Q: The target is a UspA domain-containing protein from Prochlorothrix hollandica.

Target sequence: MTTQPIASTQTETIPEPLLQPLTVRKILVALDQSPAAPKVFNQALSLATAYQSKLKILSCIANNSPTVAMAPGDFLGAEIYGVDTGTAVAIAEQQMHKSLEDLQLWLQQYAEVATRKGIPTEFDYFCGEPGPSICAAAQEWGSDMVVVGRRGRKGLSEILLGSVSNYVLHHAPCSVLTVQGQS

Starting minibinder: MRLYPRMSIEEARERARRRARFLPPGSAHFTSFIDEDGTRLFAISIKYPDGRVRVSFFDEDGNLLESFEYEA

Structure prediction before any mutation:
């Protein structure tokens, strides 16, 4: 006898309550300081406008500068050699705050555009691995959608899908939209 | 129209604690908010590779107002 999973003729119709338009209330967009950023942002802004969503703008930079030892979580000289650890940490944190002012002003410009268009908007930034940081932010904020740029590189597999967007697609707690950015 | 979320420092602490659970080791999170007095503050959360988290609040001049640590 046919015992096939779908030999039943009673269940081929999808119930109408399951077929409803998506609701997207919280959109997180990840930007870097590349030429693609305006295009990625504009896509997220268009979606936030269409869905009347809240927008969170996130900038993540890889922790790969020559000053990795002075990254936010690793103040090598200050924490290792400090006699007064509390004071050394406070000084290092103040230096970090000062060095990131330009990034914050840059993010603020995007947030101002969205706010002027009536979109409730927040912005934050992270220093660290971009993929994990984007996914963590999406989880923490309860995002319904993450918008990231598809970073292409000349040559090989990088033309298909960047490492950040690939990570986000595999680990994000919600729907992901990748925006094709041309340099 | 507001550019920064308005919240009390206690609310900012609670949001920082929630972020700490999700913040990847070796990363930092930076944000700004407006406190109840209308003052713009900066919040920096640093998660060390060992999982400890340090949260610090600064004013616009860069003065440290308070800081605290959590274990991951």
């Amino acid at each position: 006898m046919t015992t096939q999973p779908i030999a039943s003729t009673q269940t081929e119709t999808i119930p109408e309550p399951l077929l409803q338009p998506l609701t997207v209330r919280k959109i997180l967009v990840a930007l870097d300081q590349s030429p693609a950023a305006p295009k990625v942002f504009n896509q997220a802004l268009s979606l936030a406008t269409a869905y009347q969503s809240k927008l969170k703008i996130l900038s993540c930079i890889a922790n790969n500068s020559p000053t990795v030892a002075m990254a936010p979580g690793d103040f090598l000289g200050a924490e290792i050699y400090g006699v007064d650890t509390g004071t050394a940490v406070a000084i290092a944190e103040q230096q970090m705050h000062k060095s990131l002012e330009d990034l914050q002003l840059w993010l603020q410009q995007y947030a101002e555009v969205a706010t002027r268009k009536g979109i409730p908007t927040e912005f934050d930034y992270f220093c660290g691995e971009p993929g994990p940081s984007i996914c963590a932010a999406a989880q923490e904020w309860g995002s319904d959608m993450v918008v990231v740029g598809r970073r292409g590189r000349k040559g090989l597999s990088e033309i298909l899908l960047g490492s950040v967007s690939n990570y986000v697609l595999h680990h994000a707690p919600c729907s992901v939209l990748t925006v094709q950015g041309q340099s | 129209m507001r550019l920064y979320p308005r919240m009390s420092i206690e609310e900012a602490r609670e949001r920082a604690r929630r972020r700490a659970r999700f913040l990847p080791p070796g990363s930092a999170h930076f944000t700004s908010f407006i406190d109840e007095d209308g003052t713009r503050l900066f919040a920096i959360s640093i998660k060390y590779p060992d999982g400890r988290v340090r949260v610090s609040f600064f004013d616009e001049d860069g003065n440290l107002l308070e800081s605290f640590e959590y274990e991951a």

A: Every structure and binding outcome here is computed from a model of the interface, not measured.

Q: The first candidate makes S27T and A28F in the binder's first strand. S27 grazes target C127 and G128, while A28 shares a backbone hydrogen bond with C127. What happens?

A: The calculation disfavors it, so the starting design remains the reference. No reliable pose emerges, though phenylalanine may be too bulky where the strands pair.

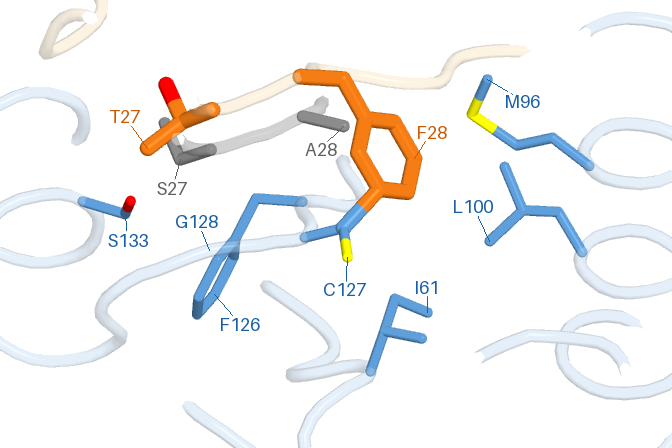
A28F and S27T near target M96, F126 and C127, with old side chains gray, new ones orange and target residues blue. In every panel, a dashed line is a polar contact in that particular model; the text counts only contacts that most of the models share.

Q: What about S27T with A28K at those same positions?

A: Predicted affinity increases, and this becomes the reference. K28 keeps the backbone bond and packs against target M96, while T27 touches the target only lightly. Both candidates contain T27, so position 28 separates them: lysine's flexible chain probably fits where a rigid ring cannot.

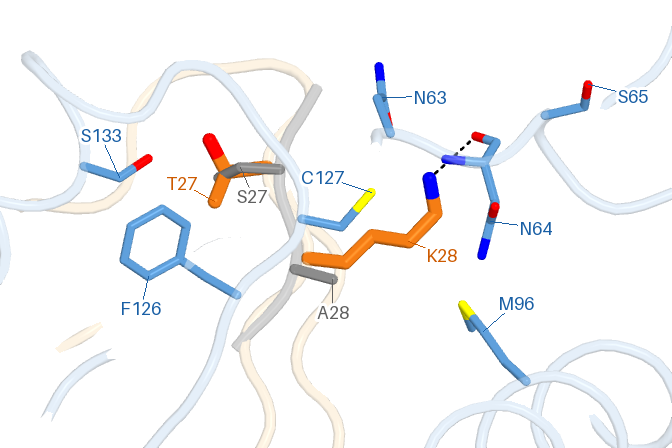
A28K and S27T near target M96, F126 and C127.

Q: Next come T27I and T31I. Binder T27 brushes target F126, C127 and S133, and T31 hydrogen-bonds to target D124.

A: The modelled interface deteriorates sharply, with no dependable pose. Both replacements remove a hydroxyl, but either could be responsible.

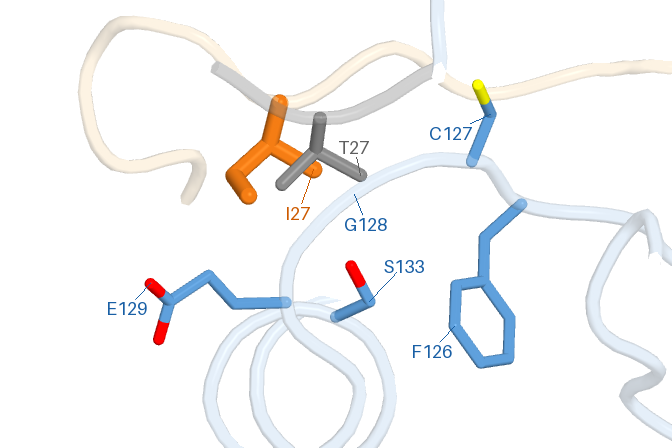
T27I near target F126, C127 and S133.

Q: And Y4Q with T27W? Binder Y4 hydrogen-bonds to target Q108 and rests on F123, while T27 makes those same light contacts.

A: This comes out far behind in the prediction and cannot be placed with confidence. Tryptophan may crowd the strand, or the lost tyrosine ring may matter.

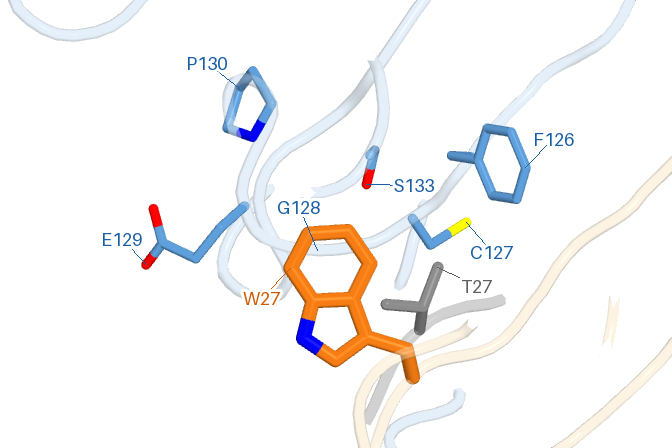
T27W near target F126, C127 and S133.

Q: How do L3I and I9L fare? Binder L3 lies against target Q108, A111, E112 and F123, and I9 has no lasting target contact.

A: Predicted affinity is essentially unchanged, and neither is kept. I3 contacts target A111 and T115, binder M1 leaves T115, and L9 stays out of the interface. This end of the binder seems tolerant of rearrangement.

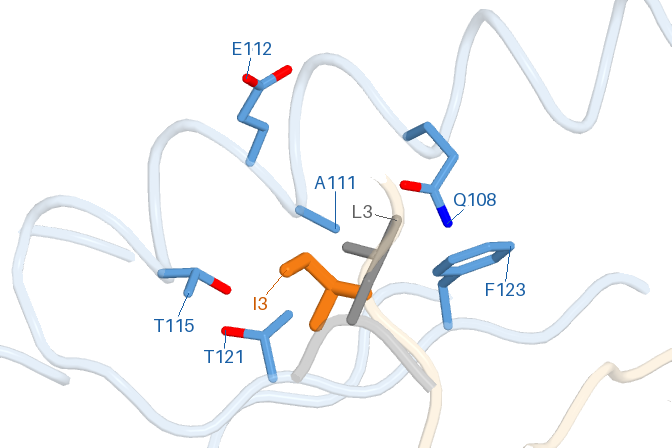
L3I near target A111, E112 and T115.

Q: Now take H29Y and D50S. Binder H29 packs against and hydrogen-bonds to target D124, whereas loop residue D50 makes no steady contact.

A: The modelled interface improves greatly, and both replacements enter the reference. Y29 still bonds to D124 and also reaches target L58, F126 and A137, while binder R15 and R18 gain salt bridges to target E140. A larger ring covering that hydrophobic patch is the likely reason, although S50, still without contacts, is not tested separately.

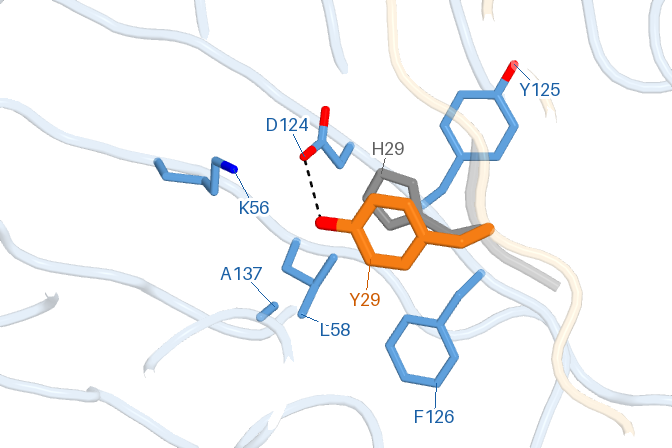
H29Y near target L58, D124, F126 and A137.

Q: What do R19Q and Y48V do? Binder R19 forms a salt bridge with target E140 but sits near the similarly charged K56, and Y48 leans on target E79.

A: The candidate is predicted to bind much more weakly. Q19 touches E140 without a salt bridge, binder R15 loses its own bridge there, and V48 only skims target D74 and L76. Lost charge pairing and lost bulk may both contribute.

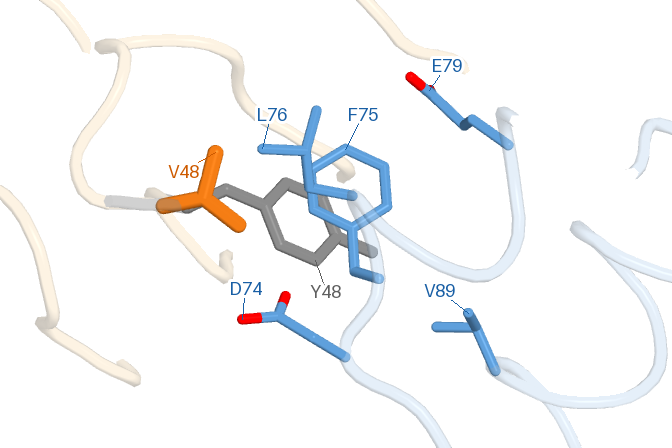
Y48V near target D74, L76 and E79.

Q: Consider F22Y and K28E. Binder F22 rests on target A136 and Q139, and K28 contacts target M96 and the C127 backbone.

A: The calculation strongly disfavors the pair and finds no trustworthy pose. A negative charge may suit this acidic target poorly, but the added hydroxyl at 22 could also interfere.

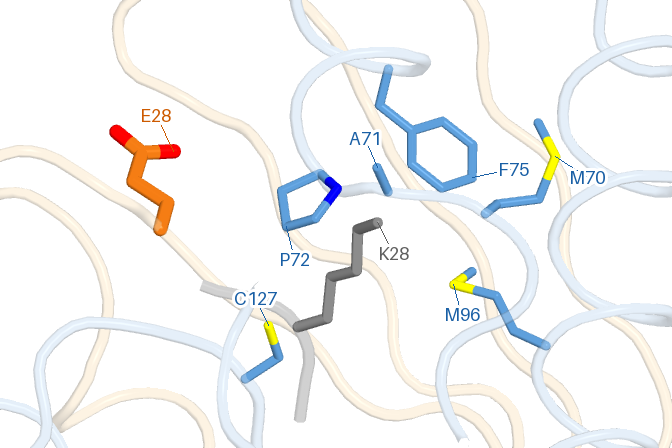
K28E overlaid on the reference pose, near target P72, M96 and C127.

Q: What about Y29L and T31S? Binder Y29 covers target L58, F126 and A137, and both old residues hydrogen-bond to D124.

A: Predicted affinity decreases. L29 retains only packing on D124 and F126, and S31 hardly reaches D124. Binder R19 gains a salt bridge there, but leucine apparently cannot match tyrosine's combination of reach and hydrogen bonding. The serine may share the cost.

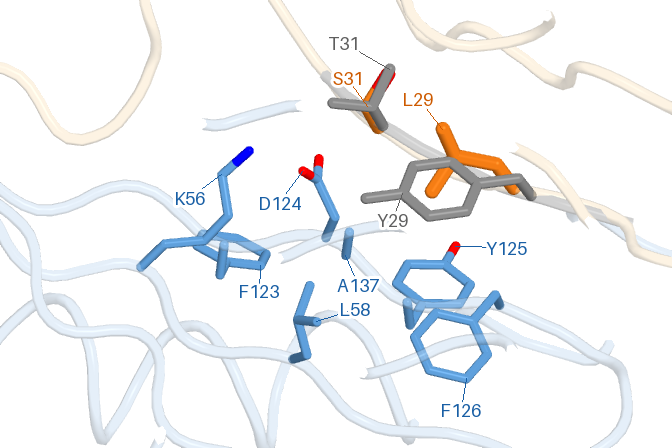
Y29L and T31S near target L58, D124 and F126.

Q: The next replacements are L3H and P5Y. Binder L3 touches target Q108, A111 and E112, and P5 touches E122.

A: The prediction is about level, so the reference stands. H3 hydrogen-bonds to target T115 and the T121 backbone, Y5 stays on E122, and binder R15 loses its bridge to E140. New hydrogen bonds here bring no net predicted gain.

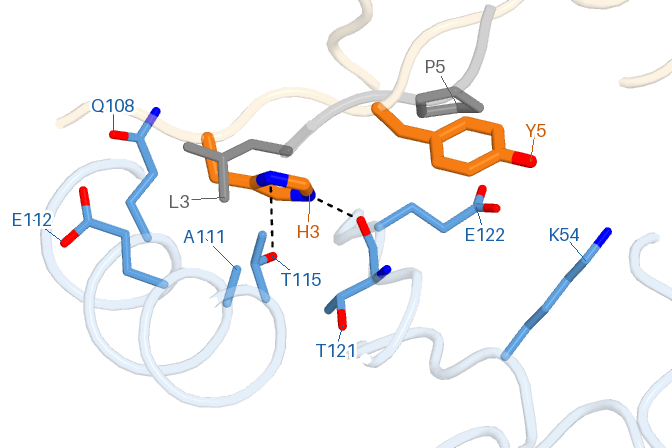
L3H and P5Y near target T115, T121 and E122.

Q: How about K28P with F58M? Binder K28 meets target M96 and C127, while F58 lies on the target helix at E93 and Q94.

A: This is predicted to bind far more weakly, and its pose is uncertain. Proline could strain the strand, or methionine could be a poor substitute for the flat ring.

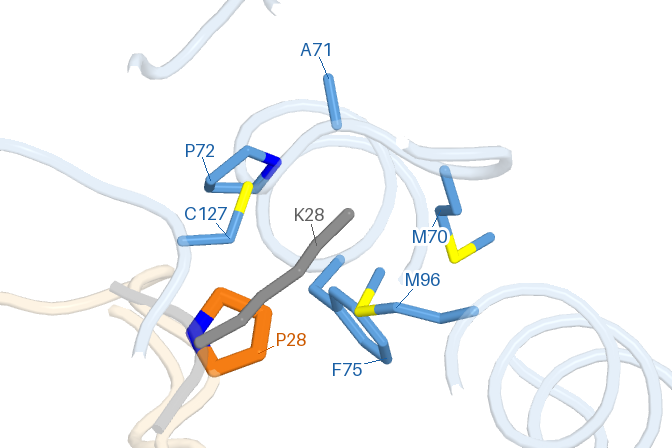
K28P near target P72, M96 and C127.

Q: And T27S with K28S? Binder T27 now packs against target F126, with K28 still on M96 and C127.

A: It comes out behind in the prediction. S28 preserves the backbone bond but loses M96, and S27 makes only glancing contacts. The shorter side chains probably leave too little packing.

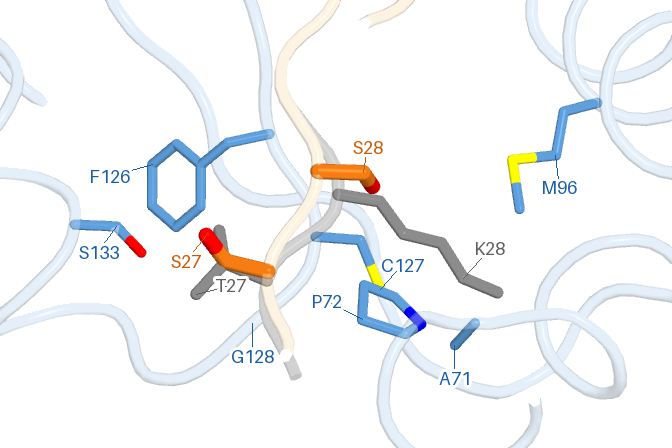
K28S and T27S near target M96, F126 and C127.

Q: What follows from S32H and I46T? Binder S32 scarcely touches target D124, and I46 rests against target E93.

A: The calculation favors this candidate, which becomes the reference. H32 packs against target H97 and Y125 and hydrogen-bonds to Y125, while T46 draws back from E93. Binder F30 gains contact with H97 and Y48 with target A71 and P72, although T31 loses its hydrogen bond. Histidine plausibly fills space that serine leaves empty, but the two replacements are not separated.

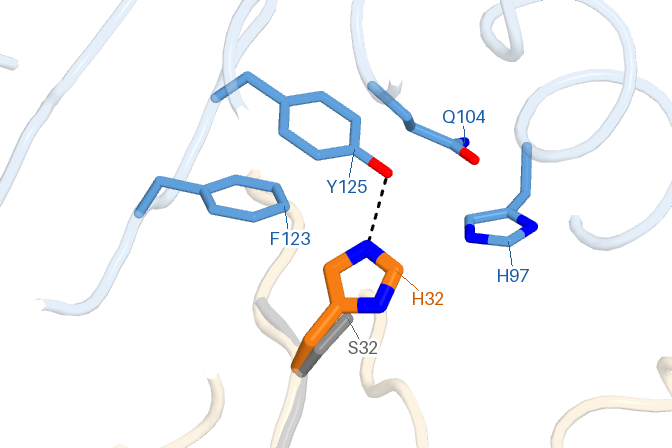
S32H near target H97 and Y125.

Q: Now K28P is paired with T39R. Binder K28 contacts target V68, M96 and the C127 backbone, and T39 has no steady partner.

A: The modelled interface deteriorates. P28 nevertheless keeps the backbone bond and touches target A71, P72 and M96, while R39 finds no partner. Binder Y48 loses P72 and F58 loses target A90, but the contacts do not clearly explain the result.

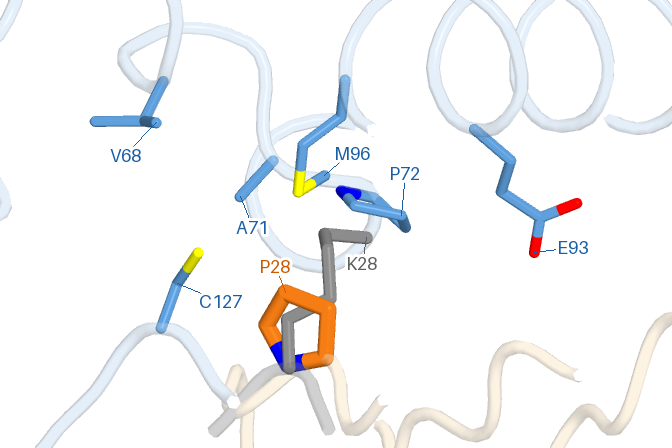
K28P near target A71, P72, M96 and C127.

Q: What of F30L and F42Y? Binder F30 sits among target M96, H97, L100 and Y125, sharing a backbone hydrogen bond with Y125, and F42 touches H97.

A: Predicted affinity decreases steeply. L30 keeps the backbone bond but loses M96 and L100, and binder H32 loses its contacts with H97 and Y125. Y42 still touches H97, so an underfilled pocket at 30 is the likelier cause.

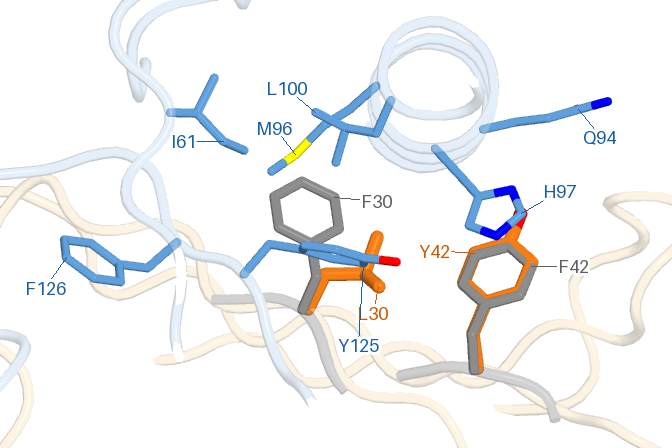
F30L and F42Y near target M96, H97, L100 and Y125.

Q: Then there are R15W and K28S. Binder R15 forms salt bridges with target E122 and E140 near K56, and K28 contacts target V68, M96 and C127.

A: The pair is heavily disfavored by the calculation. W15 merely grazes E140, and S28 keeps only its backbone bond. Losing both salt bridges and packing probably accounts for it.

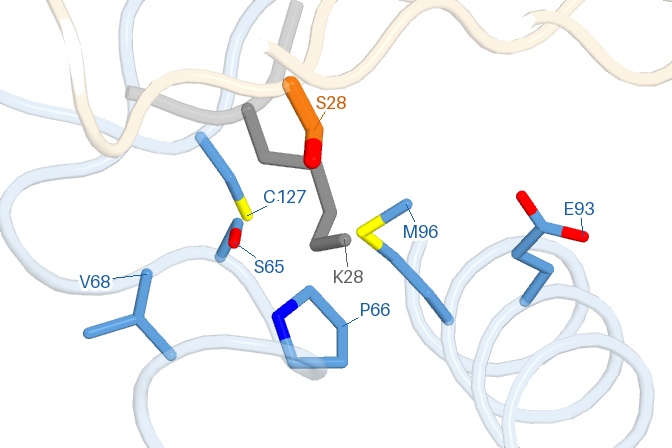
K28S near target V68, M96 and C127.

Q: Which design is best overall?

A: The one carrying S27T, A28K, H29Y, S32H, I46T and D50S. It has a confidently modelled interface and is predicted to bind much more tightly than the start.

Final sequence: MRLYPRMSIEEARERARRRARFLPPGTKYFTHFIDEDGTRLFAISTKYPSGRVRVSFFDEDGNLLESFEYEA

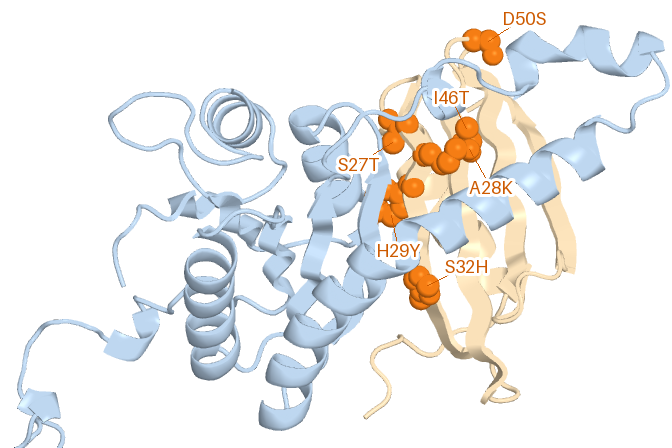
The final complex, with the target pale blue, the binder pale orange and side chains that differ from the start as orange spheres.

Q: What does this target want from a binder?

A: The predictions favor a strand that pairs through binder positions 28 and 30 with target C127 and Y125. Along it, they favor lysine at 28 against target M96, tyrosine at 29 spanning L58, D124, F126 and A137, phenylalanine at 30 reaching M96 and L100, and histidine at 32 beside H97 and Y125. Binder arginines 15, 18 and 19 complement target E140, with R15 also reaching E122. Binder F22 covers target A136, while R54, S56 and F58 meet E93. Binder positions 3 and 5 appear tolerant.

Because the replacements come in pairs, individual effects remain inferences. The predictions disfavor candidates with large hydrophobic residues at 27, with phenylalanine, glutamate, proline or serine at 28, with leucine replacing the rings at 29 or 30, or without the arginine at 15 or 19.